# Side-chain substitutions in a nanobody against a dodder protein domain

The site posed a problem of mixed chemistry: on a largely helical surface, leucines and tyrosines lay among lysines and acidic residues, so a binder had to cover nonpolar groups while accommodating charges. The target was a reverse transcriptase zinc-binding domain-containing protein from Cuscuta epithymum, possibly a single domain of it. All structures and binding effects described here were computed, not measured.

Target sequence: MDRACTFCYTHIETVAHLFFQCPNTGKIWNEICLWLGVKQHITTLAAAVKCFKKFYAGARIKSKAVRIAMCCTVHTIWKARNKLVFEKKATPSNEIFLQIKLLTYKVLYSLYPPDFITF

Starting nanobody: EVQLVESGGGVVQPGGSLRLSCVASRINFDLSIMAWYRQTPGNQRDWLATIDDDGSTKYADSVKGRFTVSRDNAKNTVYLQMNSLRPEDTALYYCRDLLNNYWGQGTLVTVSS

The predicted pose of the binder on its target:
């Protein structure tokens, strides 16, 4: 019970499952990758870190945006999980996606004018 | 599909003021980042101001101190207060939903004597 994934209830809650492999969170991750044009297959934290280092390590705006968005994705999924566990309130997946985009853009606009940010 | 409707444009004399409004529909406005742009004939749209979901604002140098962006989430509305208007502020003014990349149709501001 305390170890079951709170989104699907069919697997044990692990980092790999909760953030990447759960059907509920996997859909969100796919939408984020589509939004950012990320082609790499990311199903674990190790794969995400490898992707950062290999393809998105540089100072270019897109590279920073991808790294920021991936961090925002992990953060927002964790917040949605905690809201469901402790408040018993589910966050719809389209709202989770919107919250991730929002947080990503807020971080980017602290660094760049809006017209410099294109994906 | 998002719909953005600007209003409040008109003719004003130099040194005058106008307040533009942009009413948004079919959007989760509480989770939006809204921006104002302007465009003169033959030119690209110029960014003027941005306001995020928590009310934090940023301004282009050309309007800083003269223009103020604000929002009223209860009315799904973003505003642009324009003070100390100059003839070079004459333009078509647009609001934009930055997350969904939608634009309004624009409202014309003319500053002339």
């Amino acid at each position: 019970m305390d170890r079951a994934c709170t989104f699907c209830y069919t697997h044990i809650e692990t980092v790999a499952h909760l953030f990447f492999q759960c059907p509920n969170t996997g859909k969100i991750w796919n939408e984020i990758c589509l939004w950012l044009g990320v082609k790499q297959h990311i199903t674990t934290l190790a794969a995400a870190v490898k992707c950062f280092k290999k393809f998105y390590a540089g100072a270019r705006i897109k590279s920073k945006a991808v790294r920021i968005a991936m961090c925002c994705t992990v953060h927002t999924i964790w917040k949605a999980r905690n809201k469901l566990v402790f408040e018993k309130k589910a966050t719809p997946s389209n709202e989770i996606f919107l919250q991730i985009k929002l947080l990503t853009y807020k971080v980017l606009y602290s660094l760049y004018p809006p017209d410099f940010i294109t994906f | 599909e998002v719909q953005l409707v600007e209003s409040g444009g008109g003719v004003v004399q130099p040194g005058g003021s106008l307040r533009l409004s942009c009413v948004a529909s079919r959007i989760n406005f509480d989770l939006s980042i809204m921006a104002w742009y302007r465009q003169t004939p033959g030119n690209q749209r110029d960014w003027l101001a941005t306001i995020d979901d928590d009310g934090s604002t940023k301004y282009a140098d050309s309007v800083k101190g003269r223009f103020t962006v604000s929002r009223d989430n209860a009315k799904n509305t973003v505003y642009l207060q324009m003070n100390s208007l100059r003839p070079e502020d004459t333009a078509l003014y647009y609001c934009r939903d930055l997350l969904n990349n939608y634009w309004g149709q624009g409202t014309l501001v003319t500053v002339s004597s």

Numbering is sequential along each chain rather than by an antibody scheme, and residues belong to the binder unless marked as the target's. In the starting model, the binding loops CDR1 and CDR3 covered target Leu102, Tyr105 and Tyr109, while CDR2 aspartates paired with target Lys106. Each round modified the running best, which changed only where stated.

## Round 1: Asp52 to Ser, Leu98 to Trp

This variant had lower predicted affinity than the running best, the starting nanobody. In CDR3, Trp98 kept the leucine's contacts with target Tyr109 and Pro114 and added target Tyr105 and Ile117. In CDR2, Ser52 only grazed target Lys106, against which the aspartate had rested. Removing a negative charge there may have outweighed the broader packing.

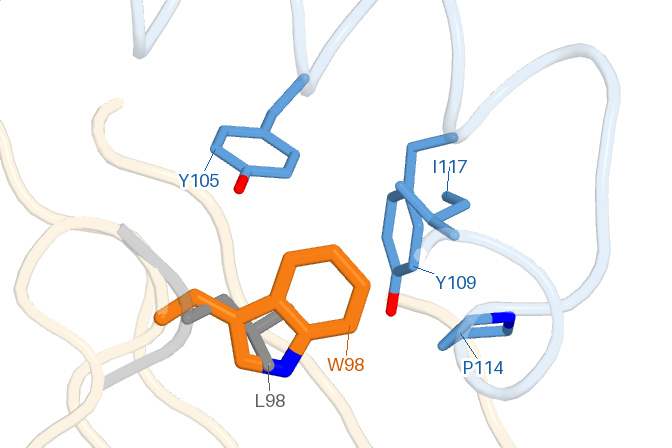
Leu98 to Trp near target Tyr105, Tyr109, Pro114 and Ile117, with the old side chain gray, the new one orange and target residues blue. Each close-up shows one of several predicted models, with close polar atoms joined by dashes; the discussion ignores those that don't recur across predictions.

## Round 2: Ser32 to Phe, Asp53 to Phe

The double phenylalanine variant was predicted to bind far less strongly. Ser32 in CDR1 had brushed target Leu102, while Asp53 in CDR2 had packed against it and formed a salt bridge with target Lys106. The variant could not be placed reliably, so crowding and loss of the charge pair remained conjectures.

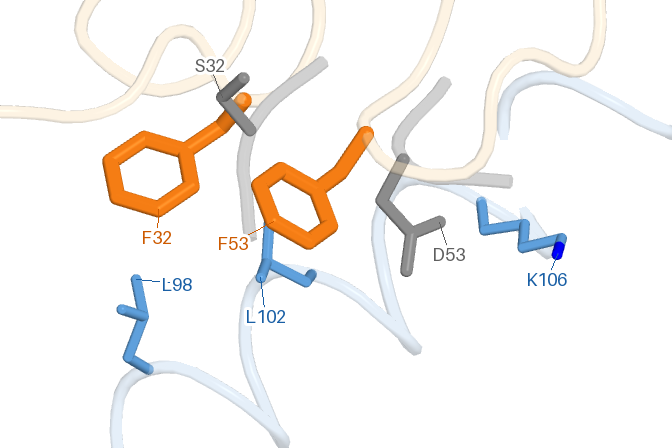
Ser32 to Phe and Asp53 to Phe, with target Leu98, Leu102 and Lys106.

## Round 3: Ile33 to Phe, Lys58 to Tyr

With these substitutions, computed binding improved, and the variant became the running best. In CDR1, Phe33 retained the isoleucine's contacts with target Leu102, Tyr105 and Tyr109 and also reached target Lys106. In CDR2, Tyr58 packed against target Tyr109, replacing the lysine's hydrogen bond to that residue's backbone. Thr50 also gained packing and a hydrogen bond there. Enclosing the target tyrosine with aromatic rings plausibly helped, although neither substitution was tested alone.

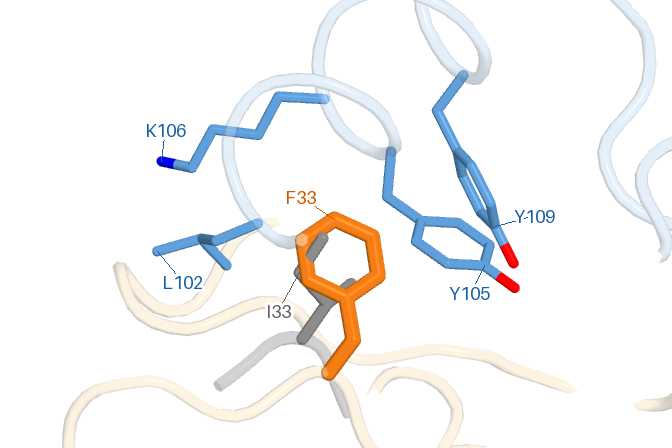
Ile33 to Phe, with target Leu102, Tyr105, Lys106 and Tyr109.

## Round 4: Asn28 to Phe, Tyr58 to Glu

The predicted outcome was a loss of binding. Phe28 in CDR1 lay against target Glu95 and Leu98, where the asparagine had made little contact. Glu58, however, held no stable contact, and both it and Thr50 lost hold of target Tyr109. A carboxylate was probably a poor replacement for a ring beside that tyrosine.

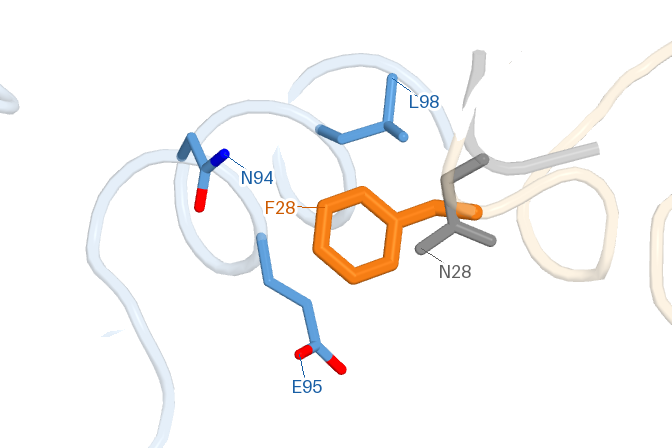
Asn28 to Phe, with target Asn94, Glu95 and Leu98.

## Round 5: Asp53 to Asn, Tyr58 to Trp

With this CDR2 pair in place, the nanobody was expected to bind better, and both substitutions were carried forward. Asn53 stayed against target Leu102 and exchanged the salt bridge to target Lys106 for a hydrogen bond, so a charge at 53 appeared dispensable. The larger ring of Trp58 spanned target Tyr109 and Pro114, whereas the tyrosine had reached only the former. Either change could have supplied the gain.

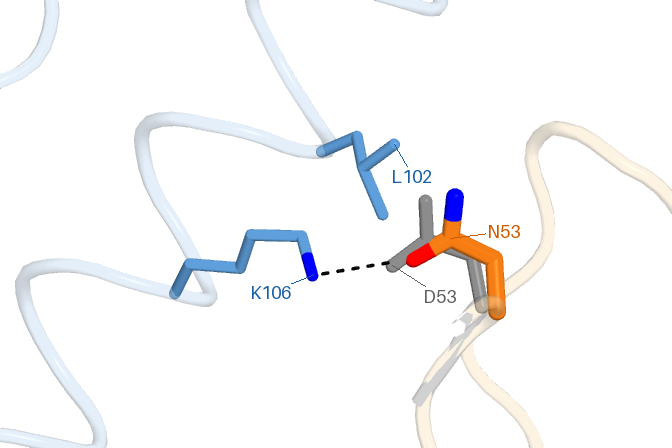
Asp53 to Asn, with target Leu102 and Lys106.

## Round 6: Phe33 to Trp, Leu98 to Val

Against the running best, this pair was computed to be worse. Trp33 touched the same target residues as the phenylalanine, and Val98, like the leucine, met target Tyr105. Nearby, Leu31 lost target Glu95 and Gln99, and Asn53 lost target Leu102. The bulkier ring may have displaced its neighbours, although the shorter valine could also have contributed.

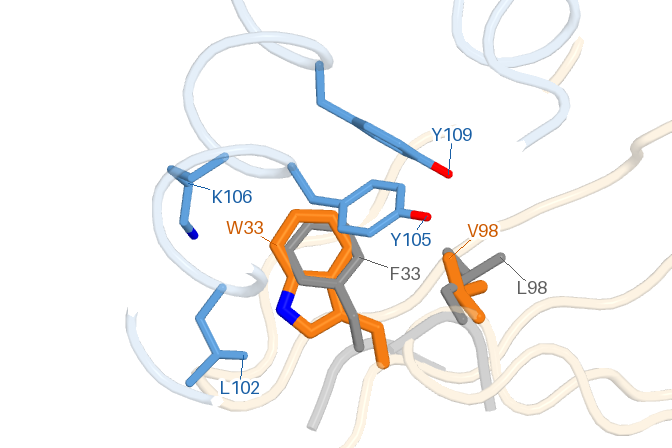
Phe33 to Trp and Leu98 to Val, with target Leu102, Tyr105, Lys106 and Tyr109.

## Round 7: Leu31 to Asn, Asn100 to Ala

Predicted affinity for this variant was lower than for the running best. Leu31 in CDR1 had covered target Glu95, Leu98 and Gln99, but the asparagine kept only target Leu98. Ala100 in CDR3 lost the faint contacts with target Leu98 and Lys101. Both changes reduced coverage of this stretch of helix, a likely reason for the decline.

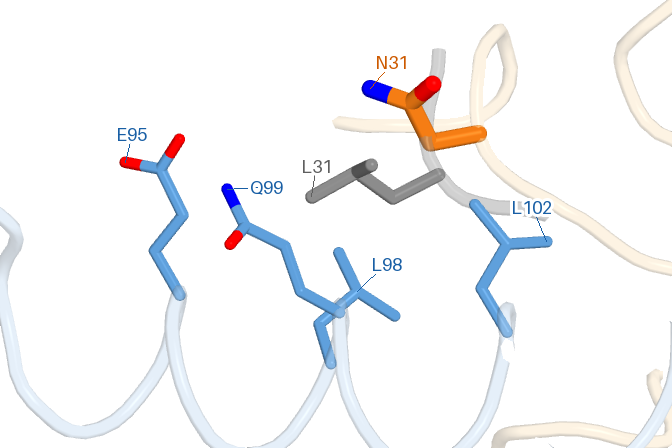
Leu31 to Asn, with target Glu95, Leu98, Gln99 and Leu102.

## Round 8: Leu31 to Gly, Thr50 to Val

This variant was modelled as binding much less strongly. Gly31, lacking a side chain, gave up the leucine's packing and merely skimmed target Leu102. In CDR2, valine resembled threonine in shape but had no hydroxyl, and both the hydrogen bond and close packing with target Tyr109 disappeared. Asn53 also lost its bond to target Lys106. New contacts between framework Tyr37 and target Asp115 evidently did not compensate.

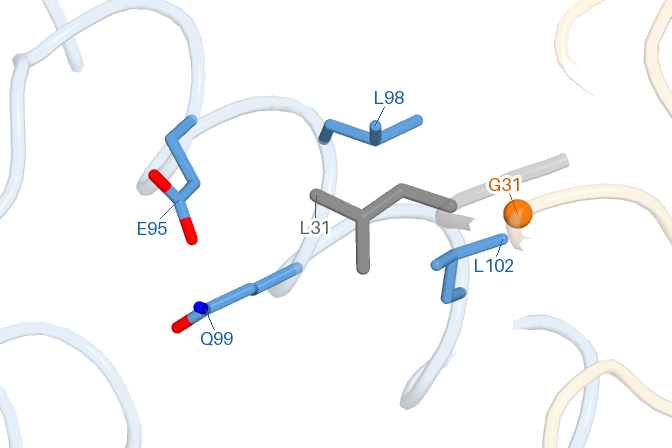
Leu31 to Gly, with target Glu95, Leu98, Gln99 and Leu102.

## Round 9: Asp54 to Pro, Asn100 to Tyr

Computed binding was essentially unchanged, and the pair was not kept. Tyr100 settled against target Leu98, which the asparagine had only brushed. Pro54 in CDR2 gave up the salt bridge to target Lys106, and Asn53 lost its hydrogen bond to the same lysine. A nonpolar gain and a polar loss may have cancelled.

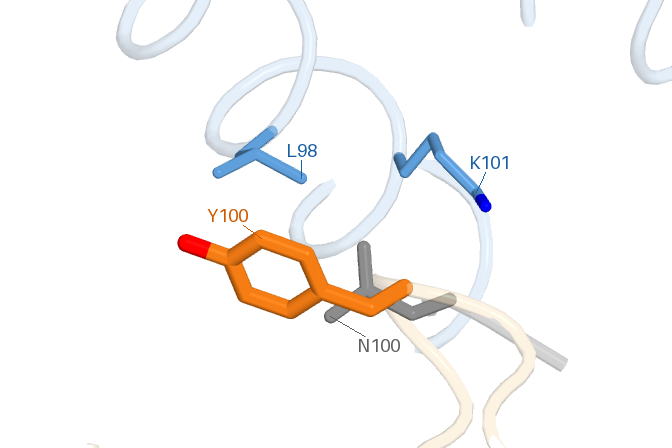
Asn100 to Tyr, with target Leu98 and Lys101.

## Round 10: Leu99 to Val, Asn100 to Tyr

The predicted outcome of this CDR3 pair was a gain in binding, making it the running best. Val99 preserved the backbone hydrogen bond to target Lys101 and the packing on target Lys101 and Leu102, while trading target Tyr105 for target Leu98. Tyr100 again covered target Leu98, this time with Asp54 intact. Arg96 also gained a hydrogen bond to the backbone of target Phe119. The compact valine and the ring may together have seated the loop better.

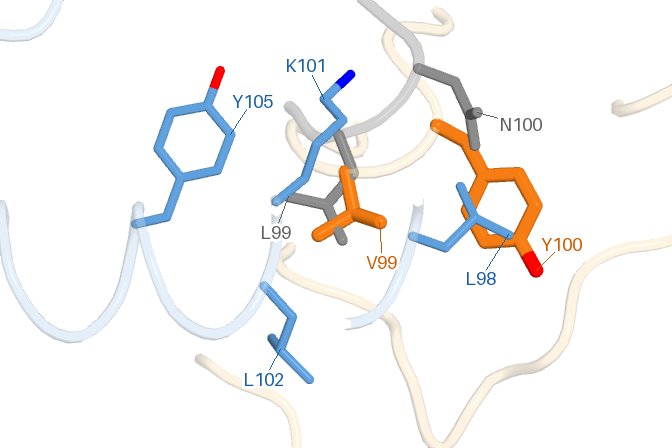
Leu99 to Val and Asn100 to Tyr, with target Leu98, Lys101, Leu102 and Tyr105.

## Round 11: Asn53 to Thr, Val99 to Phe

With these substitutions, the nanobody was expected to bind far worse. Thr53 lost the hydrogen bond to target Lys106 and scarcely reached target Leu102. Phe99 added target Tyr105 to the valine's contacts but forfeited the backbone bond to target Lys101, and Thr50 lost its bond to target Tyr109. Extra nonpolar contact apparently could not replace these polar links.

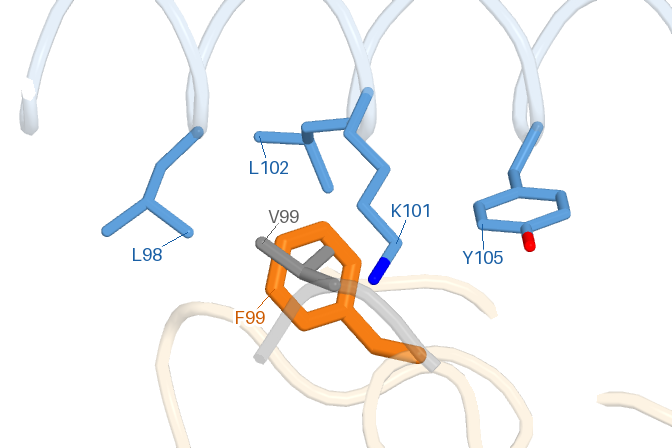
Val99 to Phe, with target Leu98, Lys101, Leu102 and Tyr105.

## Round 12: Trp58 to Arg, Val99 to Phe

Relative to the running best, this pair was computed to be much worse. Arg58 hydrogen-bonded to the backbone of target Tyr109 and Ser110 but surrendered the tryptophan's packing on target Tyr109 and Pro114. Thr50 also disengaged. Phe99 again lacked the backbone bond to target Lys101, suggesting that its ring held the loop off the helix, although its own cost was never isolated.

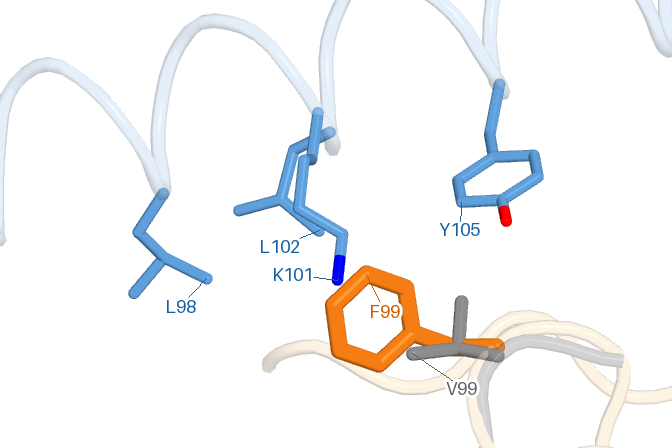
Val99 to Phe, with target Leu98, Lys101, Leu102 and Tyr105 and the previous binder laid onto the new pose.

## Round 13: Asn28 to His, Tyr100 to Leu

This variant's predicted affinity fell below that of the running best. His28 rested against target Glu95 and Leu98, making more contact than the asparagine had. Leu100 only grazed target Leu98 and Lys101, and Arg96 lost its bond to target Phe119. The leucine perhaps lacked the reach of the tyrosine ring.

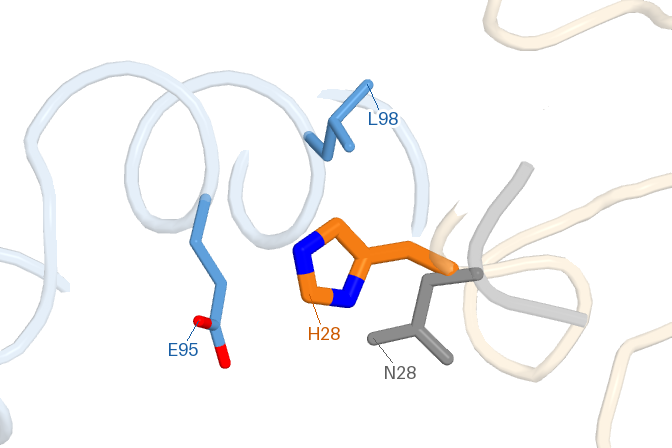
Asn28 to His, with target Glu95 and Leu98.

## Round 14: Phe33 to Tyr, Trp58 to Tyr

The double tyrosine variant was predicted to bind far less strongly. Tyr33 kept the phenylalanine's partners, while Tyr58 retained target Tyr109 but lost target Pro114. These modest changes did not explain so large a drop. Because Tyr58 had featured in an earlier gain, burial of the new hydroxyl at 33 was one possible cause.

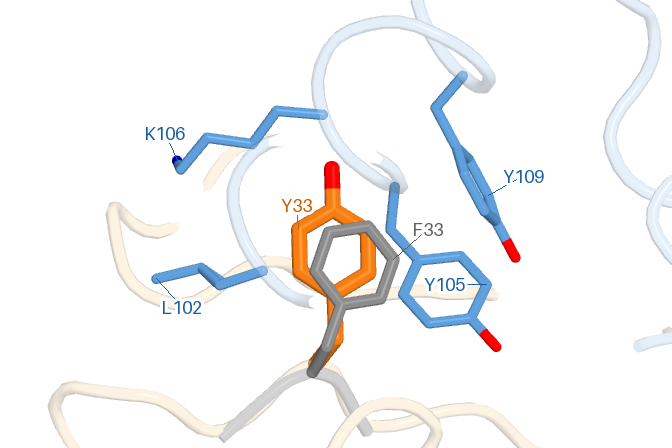
Phe33 to Tyr, with target Leu102, Tyr105, Lys106 and Tyr109.

## Round 15: Phe33 to Ser, Tyr100 to Ile

Computed binding was greatly weakened by this pair. Ser33 kept only a glancing contact with target Leu102, and Ile100 no longer sat firmly on target Leu98. The nanobody shifted on the target, with Trp58 leaving target Pro114 and Arg96 leaving target Phe119. Removing both rings probably left too little nonpolar surface to hold it in position.

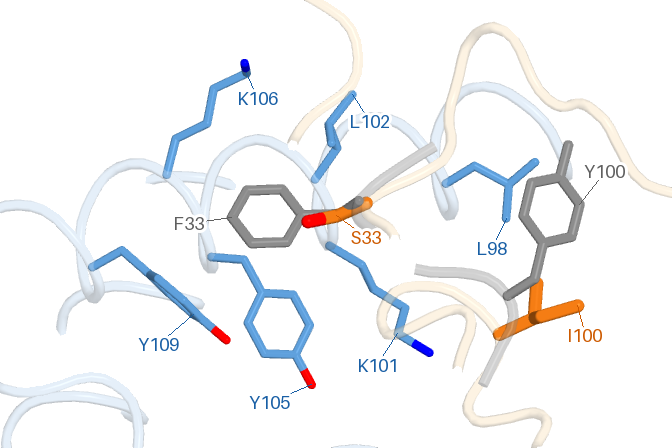
Phe33 to Ser and Tyr100 to Ile, with target Leu98, Lys101, Leu102, Tyr105, Lys106 and Tyr109.

## Round 16: Asn28 to Trp, Asp30 to Met

The modelled outcome of this CDR1 pair was a loss of binding. Trp28 packed against target Glu95, which the asparagine had brushed, while Met30 lost the aspartate's marginal contact with target Leu102. The contacts offered no clear reason for the decline.

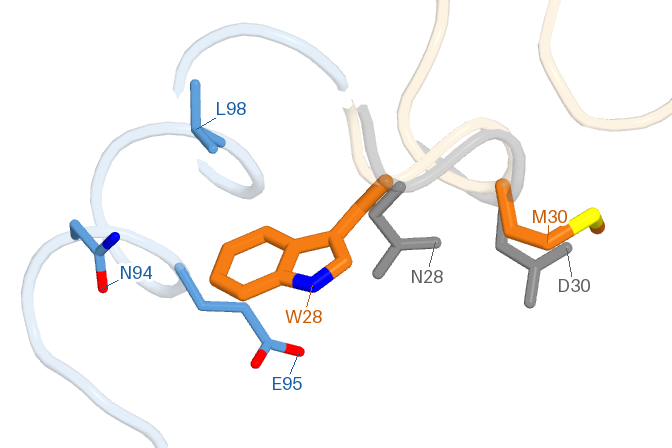
Asn28 to Trp and Asp30 to Met, with target Asn94, Glu95 and Leu98.

## Round 17: Leu98 to Met, Tyr100 to Phe

With this conservative CDR3 pair, the nanobody was expected to bind much worse. Met98 still touched target Tyr105 and Tyr109, and Phe100 still lay against target Leu98. The contacts left the result unexplained, though methionine's flexibility or the missing tyrosine hydroxyl might have mattered.

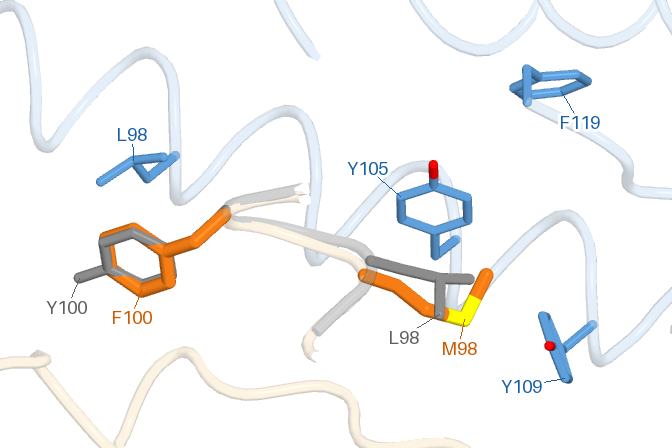
Leu98 to Met and Tyr100 to Phe, with target Leu98, Tyr105, Tyr109 and Phe119.

## Round 18: Leu31 to Pro, Phe33 to Arg

Against the running best, this pair was predicted to be far worse. No dependable binding geometry emerged, so the new contacts were unknown. Proline may have distorted CDR1 where Leu31 had met target Leu98, and arginine would have brought a positive charge into the ring's largely nonpolar site beside target Lys106.

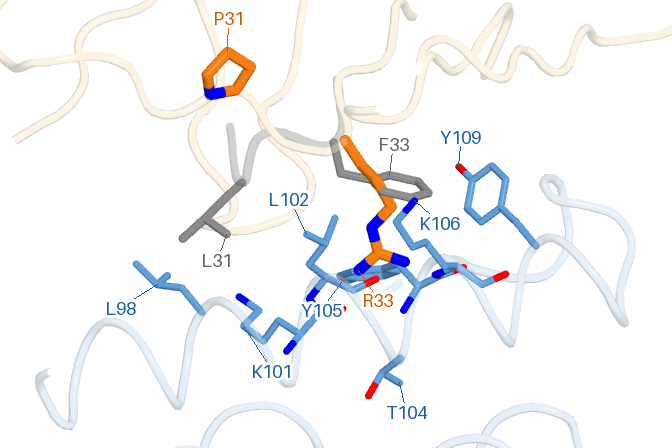
Leu31 to Pro and Phe33 to Arg, laid onto the earlier design's pose, with target Leu98, Lys101, Leu102, Thr104, Tyr105, Lys106 and Tyr109.

## The best design

The best design came from round 10 and carried Ile33 to Phe, Asp53 to Asn, Lys58 to Trp, Leu99 to Val and Asn100 to Tyr. Its interface was modelled with confidence, and its predicted binding far exceeded that of the starting nanobody.

Final nanobody: EVQLVESGGGVVQPGGSLRLSCVASRINFDLSFMAWYRQTPGNQRDWLATIDNDGSTWYADSVKGRFTVSRDNAKNTVYLQMNSLRPEDTALYYCRDLVYNYWGQGTLVTVSS

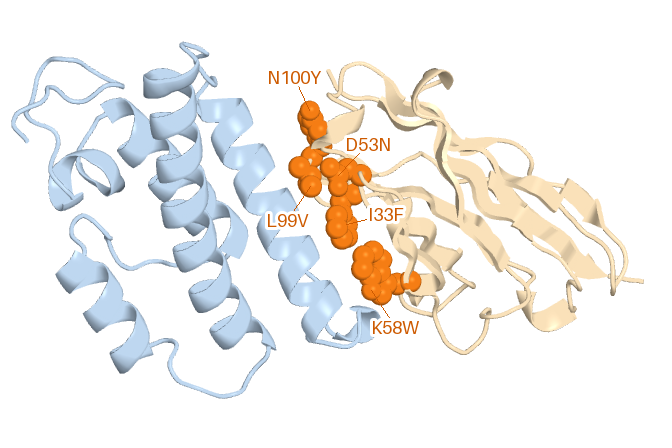
The final complex, with the target pale blue, the binder pale orange and side chains that differ from the start shown as orange spheres.

## What the target wants from a binder

Because substitutions came in pairs, preferences at single positions remained inferences. The predictions favored nonpolar cover along the helix: Phe33 across target Leu102, Tyr105, Lys106 and Tyr109, Trp58 over target Tyr109 and Pro114, and Leu98 against target Tyr105 and Tyr109. Leu31, Val99 and Tyr100 covered target Leu98, while framework Trp47 met target Pro114 and Asp115.

They also favored polar partners around this packing: the Thr50 hydroxyl for target Tyr109, Asp52, Asn53 and Asp54 for target Lys106, and Arg96 for the backbone of target Phe119. An aliphatic residue at 99 preserved the backbone bond to target Lys101.

The predictions weighed against variants with a larger, smaller polar, hydroxylated or charged replacement for Phe33, a charge in place of the ring at 58, phenylalanine at 99, or any tested replacement of Leu31, Leu98 or Tyr100. Rings at 28 added contact but never accompanied a predicted gain. Overall, the models favored closely fitted side chains that left neighbouring hydrogen bonds intact over added bulk alone.